# Side-chain swaps in a minibinder against a YezG family protein

The target was a YezG family immunity protein from Massilia aquatica.

Target sequence: MVDPDQFEIMQKIVDDALTGVESGWQELIITYHVDDEMSDFVSSYIVEEGGGIMEKSARMTHQMDRLLRELRKDLAQRGKPLFSRLRLHLFANGKFDTSYGYDDVDWPALFKKDWQFFPGSGFKKSS

Starting binder sequence: GKNITIEELKELLKELKEMSEEESDEVLKKVNPNVIKFPSEDPYRRYAMPMGGKTVYFRIPKQQ

The predicted pose of the binder on its target:
Amino acid sequence: MVDPDQFEIMQKIVDDALTGVESGWQELIITYHVDDEMSDFVSSYIVEEGGGIMEKSARMTHQMDRLLRELRKDLAQRGKPLFSRLRLHLFANGKFDTSYGYDDVDWPALFKKDWQFFPGSGFKKSS
Amino acid sequence: GKNITIEELKELLKELKEMSEEESDEVLKKVNPNVIKFPSEDPYRRYAMPMGGKTVYFRIPKQQ
Repeated sequence: MVDPDQFEIMQKIVDDALTGVESGWQELIITYHVDDEMSDFVSSYIVEEGGGIMEKSARMTHQMDRLLRELRKDLAQRGKPLFSRLRLHLFANGKFDTSYGYDDVDWPALFKKDWQFFPGSGFKKSS
Repeated sequence: GKNITIEELKELLKELKEMSEEESDEVLKKVNPNVIKFPSEDPYRRYAMPMGGKTVYFRIPKQQ
């Protein structure tokens, strides 16, 4: 049974993430890192374009950061550990998966790394 | 122009927590003129700082 408040927060996150995303998108990933003082999130999606699959950056907003902080607070209030990482993977059919991490964030390593968000075989990246 | 590293920002936050809002805002602007301050979200002041190709969000507790 899904708690109504938790469902509402996730729905708002999904709605905000899709703002400005091109029609025909297939998958979207949000990666979020956070500790007591700071946070960082990046979002990308893929869309079929020009006979291939293209990866594009989604917009980054203060609202998304606030919603992710609300989710973290809500889960902690329900007795879950404070997550330090979240990966949200959204599909065009409305399904989504979440994955949480709890280890300390290595901020220097995070800010040095430049990697592809959709590393699956069979997808071509264009940016 | 100087670029503060994420490590330097983490250390600076420890000092900013002990300053008044006016002092801390002046320090942040001096460190990075592009820092953005968001509307207050009690009990925190919230900011975003561009750092290379990324933007970090951070918070400082309000003094009482």

All structures and binding effects described here were predicted by computation, and none was measured.

## The binder's third strand and first helix

The first candidate carried R59K, in the binder's third strand. The starting design had no reliably modelled position on the target, so Arg59 had no known partners. The R59K form of the binder was predicted to grip the target about as tightly as the starting design, which stayed on as the current lead. Its placement was just as uncertain. Lysine keeps arginine's positive charge and much of its reach, which may be why little changed.

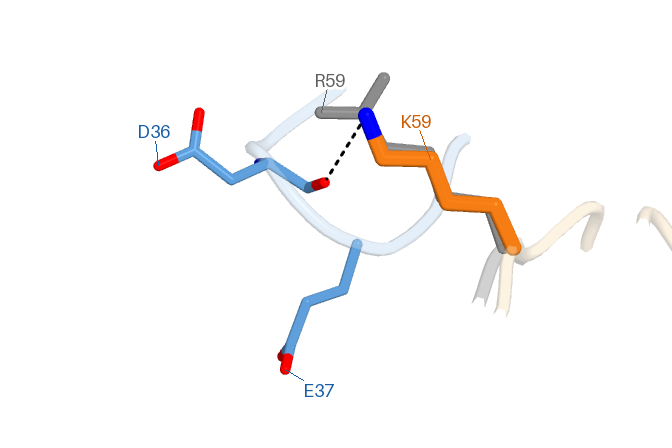
The R59K swap near target Asp36 and Glu37, with the old side chain in gray, the new one in orange and target residues in blue. Each close-up shows one of several predicted models, with close polar atoms joined by dashes; the text follows the consensus of the predictions, so the two can differ.

Next came L9D, in the first helix, where Leu9 likewise had no contacts that could be trusted. I read the prediction for L9D as a loss for binding, and the swap was dropped. The complex remained unresolved, so any reason was a guess. Aspartate is short, charged and a poor helix former, and it could not have supplied the nonpolar packing that leucine offers.

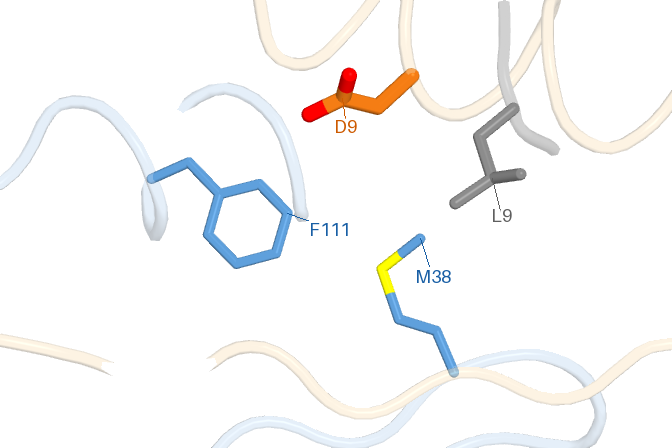
The L9D swap, with target Met38 and Phe111.

I6L exchanged one nonpolar side chain for its isomer in the same helix. What Ile6 touched could not yet be said. The computed effect of I6L on binding was negative, and isoleucine stayed. No dependable contacts emerged to explain this. The two residues branch at different carbons, so shape may have mattered here as well as greasiness.

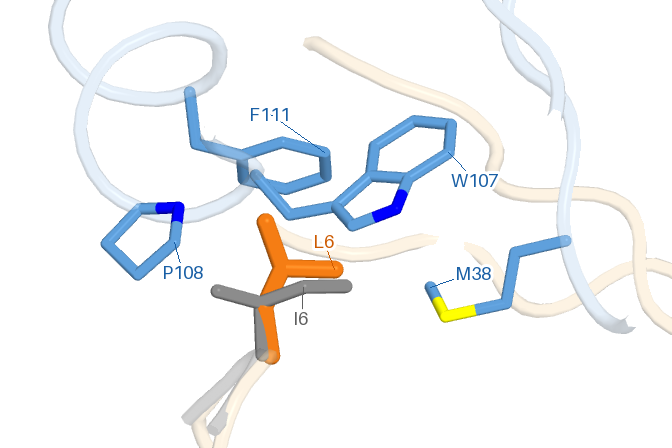
The I6L swap, with target Met38, Trp107, Pro108 and Phe111.

Y57D replaced a tyrosine in the third strand whose partners were also undetermined. Carrying Y57D, the binder was predicted to bind worse than the current lead, and the swap was set aside. The model again gave no firm binding geometry. Aspartate removes a broad aromatic surface and is poorly suited to strands, and either could have contributed.

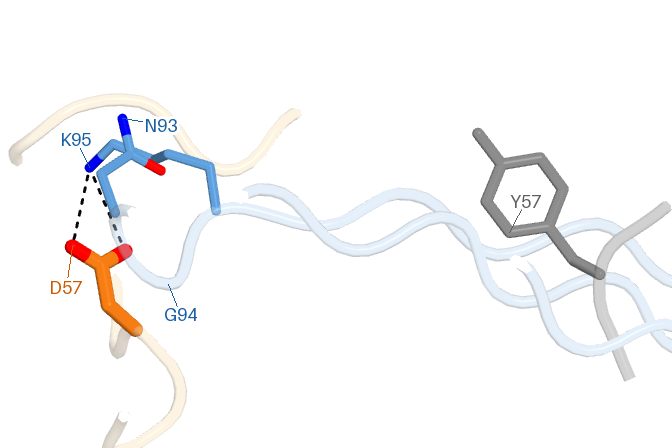
The Y57D swap, with the old binder overlaid on the new pose and target Asn93, Gly94 and Lys95 drawn.

K17M removed a positive charge from the first helix while keeping a long, flexible side chain. Lys17 had no established contacts at this stage. When K17M was applied, predicted binding went down, so lysine was retained. The candidate could not be placed with confidence either. The lost charge was a plausible cause, since the target is rich in acidic residues.

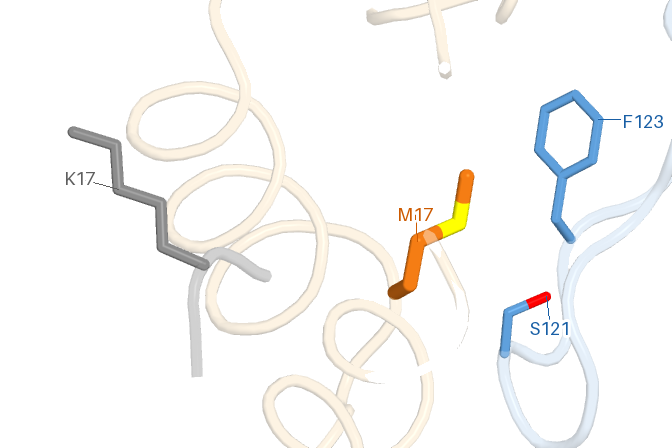
The K17M swap, with the old binder overlaid on the new pose and target Ser121 and Phe123 drawn.

K54P put a proline into the third strand, in place of a lysine with no reliably assigned partner. With K54P in the binder, its expected affinity for the target fell, and the current lead was unchanged. There was still no trustworthy interface to inspect. Proline lacks both lysine's charge and a backbone NH, so it may have cost an electrostatic attraction, distorted the strand, or both.

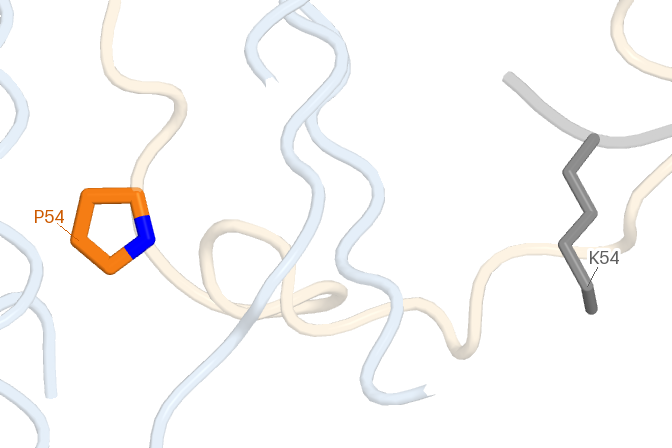
The K54P swap, with the old binder overlaid on the new pose and no target residue near enough to draw.

## The binder's first and second strands and their connecting loop

E41K reversed a charge in the loop after the first strand. The surroundings of Glu41 on the target were unknown. The E41K form was modelled as holding the target about as tightly as the current lead, and it was not carried forward. Its position stayed in doubt, so the result said little about which charge this loop should carry.

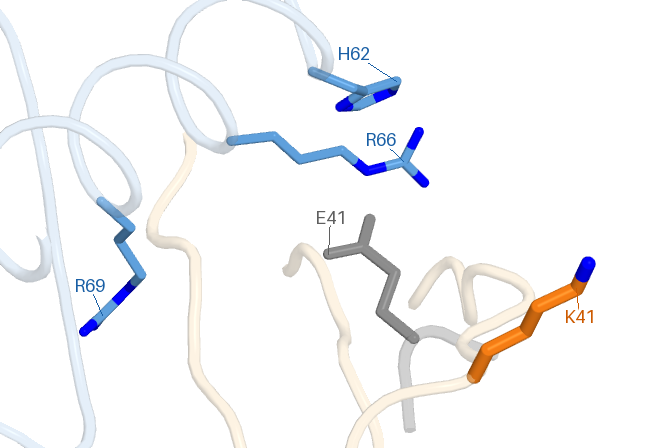
The E41K swap, with target His62, Arg66 and Arg69.

F38Y added a hydroxyl to a ring in the first strand, where Phe38 had no dependable contacts. As I saw it, F38Y was a predicted gain for binding, and this candidate became the current lead. The complex could now be modelled with confidence, with binder Tyr38 resting against His62 in a target helix. Tyrosine keeps the flat ring and adds a polar edge, which may suit a partly exposed histidine. No hydrogen bond was seen for the hydroxyl, however, so its role remained unclear.

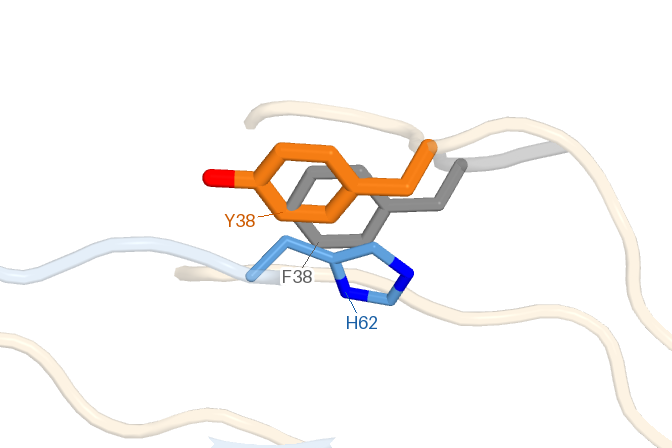
The F38Y swap, with target His62.

R46Y was made in the second strand of the new lead. Binder Arg46 lay against target His62, but it also held its positive charge close to that of target Arg66. The predicted effect of R46Y on binding was strongly positive, and the candidate took over as the current lead, carrying F38Y with it.

Tyr46 kept the contact with His62 and also packed against Arg66. That arginine changed its salt-bridge partner on the binder from Glu41 to Asp42. The likely explanation was that one swap did two jobs: it removed a repulsion between like charges, and it supplied an aromatic face, against which an arginine side chain can lie favorably.

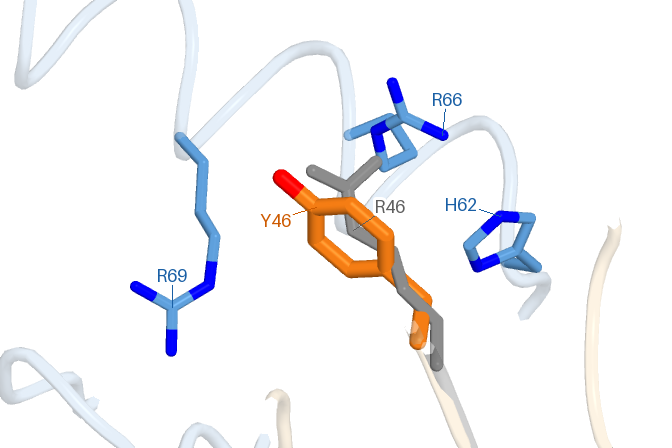
The R46Y swap, with target His62, Arg66 and Arg69.

## Binder side chains facing target residues 37 to 40

K54R returned to the third strand, where binder Lys54 formed a salt bridge with target Asp40 and leaned on target Phe111. Carrying K54R, the binder was expected to bind better than the current lead, which it replaced. Arg54 had the same two partners, while binder Ile6 lost a contact with target Pro108, so the contacts alone did not account for the gain. Arginine's flat, charged head may pair better with a carboxylate while offering more surface to a neighboring ring. A site that rewards such a side chain would also fit the earlier setback with proline.

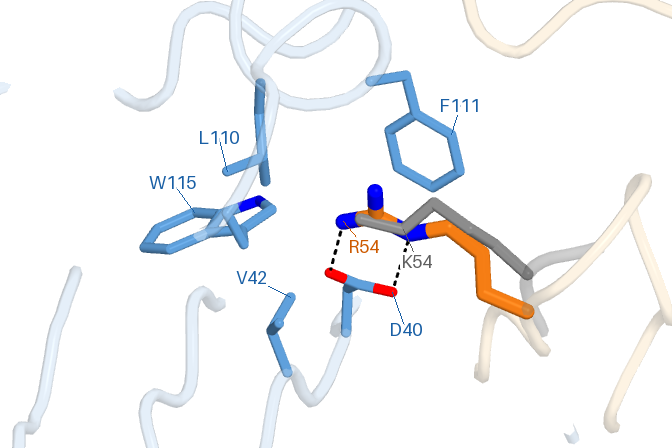
The K54R swap, with target Asp40, Val42, Leu110, Phe111 and Trp115.

F58W enlarged a ring in the same strand. Binder Phe58 packed against target Met38. Once F58W was applied, computed binding went down, and phenylalanine was kept. Trp58 still reached Met38, and binder Met51 picked up a contact with target Phe111, so no missing contact explained the decline. The larger ring may have fitted less comfortably among the binder side chains gathered around the methionine.

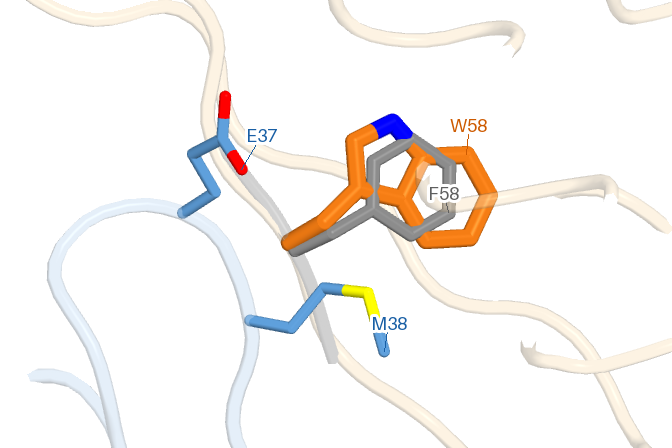
The F58W swap, with target Glu37 and Met38.

K17R changed the first-helix lysine, which by now formed a salt bridge with target Glu37. With K17R in the binder, its predicted affinity held steady, and the current lead stood. Arg17 only grazed Glu37, so that particular salt bridge did not appear essential. Taken with the decline for methionine on the starting design, this suggested that a positive charge in the area might matter more than an exact pairing.

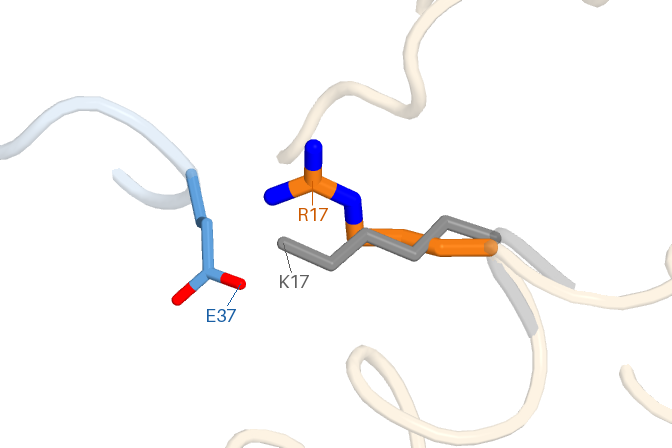
The K17R swap, with target Glu37.

## Binder side chains around target His62, Arg66 and Met38

Y46W enlarged the second-strand ring that lay against target His62 and Arg66. The Y46W form was predicted to grip the target just as tightly as the current lead, and tyrosine was left in place. Trp46 kept both contacts and extended to target Arg69. Tyrosine and tryptophan each provide an uncharged aromatic face where arginine had brought a like charge, which was probably what counted. The extra reach brought no evident benefit.

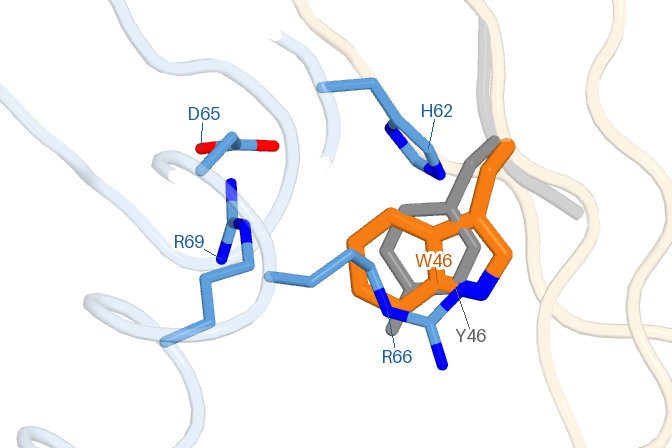
The Y46W swap, with target His62, Asp65, Arg66 and Arg69.

L9Y placed a ring in the first helix, where binder Leu9 packed against target Met38. To my eye, the prediction for L9Y was a large loss for binding, and the swap was discarded. Tyr9 still touched Met38, but binder Leu13 and Phe58 both lost their hold on it. New contacts from binder Val56 to Met38 and from binder Ile6 to target Pro108 evidently did not compensate. The bulkier tyrosine probably pushed apart a closely fitted nonpolar cluster. Since aspartate had also fared worse, the position seemed to need a hydrophobic side chain of moderate size.

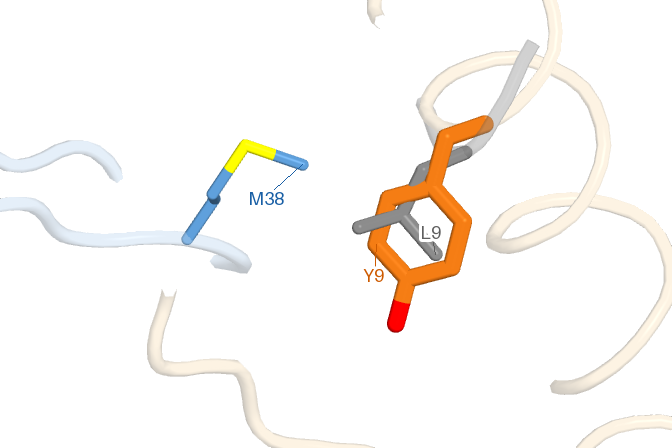
The L9Y swap, with target Met38.

Y38Q replaced the first-strand tyrosine, which rested on target His62, with a flexible amide. The modelled effect of Y38Q on binding was strongly negative, so Tyr38 stayed. Gln38 left His62 and only brushed target Arg66, and binder Tyr46 no longer packed against that arginine. Binder Ile36 came into contact with His62, and binder Met51 with target Phe111. The ring at position 38 may therefore have both covered the histidine and helped seat Tyr46. Across the three residues tried, neither a plain ring nor a polar group alone seemed to do what tyrosine did.

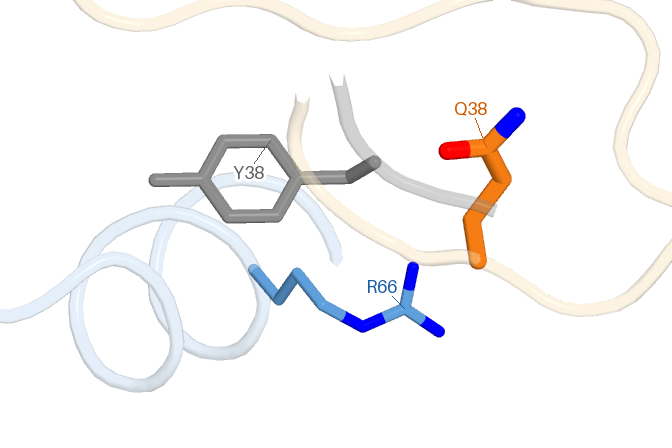
The Y38Q swap, with the old binder overlaid on the new pose and target Arg66 drawn.

P39Q altered the adjoining loop residue, a proline that made only glancing contact with target Arg66. Carrying P39Q, the binder was predicted to bind like the current lead, and the swap was not adopted. Gln39 was just as marginal a neighbor of Arg66. The position probably lay too far toward the rim of the interface for this change to matter.

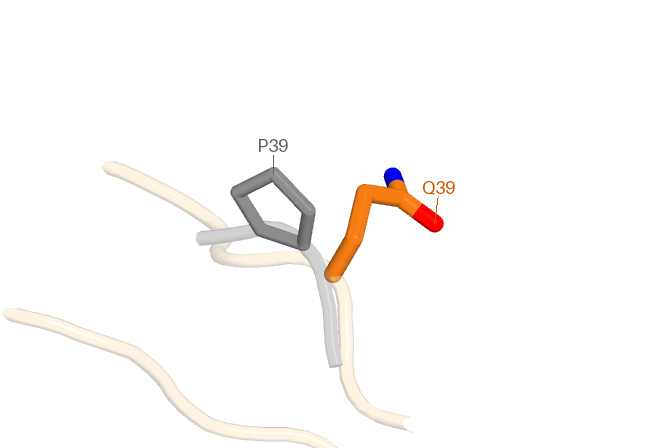
The P39Q swap, with no target residue close enough to be drawn.

## The interface as a whole

The best design combined F38Y, R46Y and K54R. It was predicted to bind far better than the starting design, and its interface was modelled with confidence.

Final binder sequence: GKNITIEELKELLKELKEMSEEESDEVLKKVNPNVIKYPSEDPYRYYAMPMGGRTVYFRIPKQQ

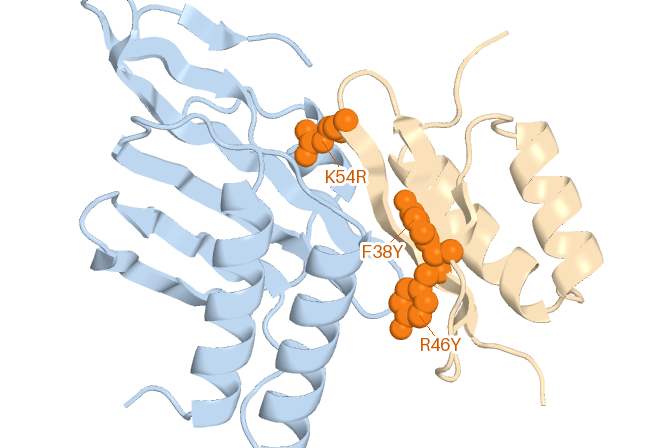
The whole final complex, with the target in pale blue, the binder in pale orange and the side chains that differ from the start as orange spheres.

The predictions favored a close-fitting nonpolar cluster around target Met38, supplied by binder Ile6, Leu9, Leu13 and Phe58, along with packing from Lys10. Binder Ile6 also reached target Trp107 and Phe111, and binder Val56 packed on Phe111. Beside this cluster, the binder's third strand made backbone hydrogen bonds from Tyr57 to target Ser39 and from Arg59 to target Glu37. The Tyr57 ring lay against target Phe41, Thr61, His62 and Asp65.

At target His62 and Arg66, the predictions favored aromatic side chains: tyrosine at binder position 38 and tyrosine or tryptophan at 46, with binder Asp42 nearby to pair with the arginine. The target's acidic stretch was met by positive charges. Binder Lys10 paired with Asp35 and Glu37, Lys17 with Glu37, Arg59 with Asp36, and Arg54 with Asp40, where arginine was preferred to lysine. Binder Arg59 also sat near the like charges of target Arg69 and Arg72, a possible liability that these candidates left unresolved.

The predictions argued against a positive side chain at binder position 46, larger rings at 9 or 58, and giving up the ring at 38. With less structural support, they also disfavored aspartate at 9 or 57, proline at 54, leucine at 6 and methionine at 17.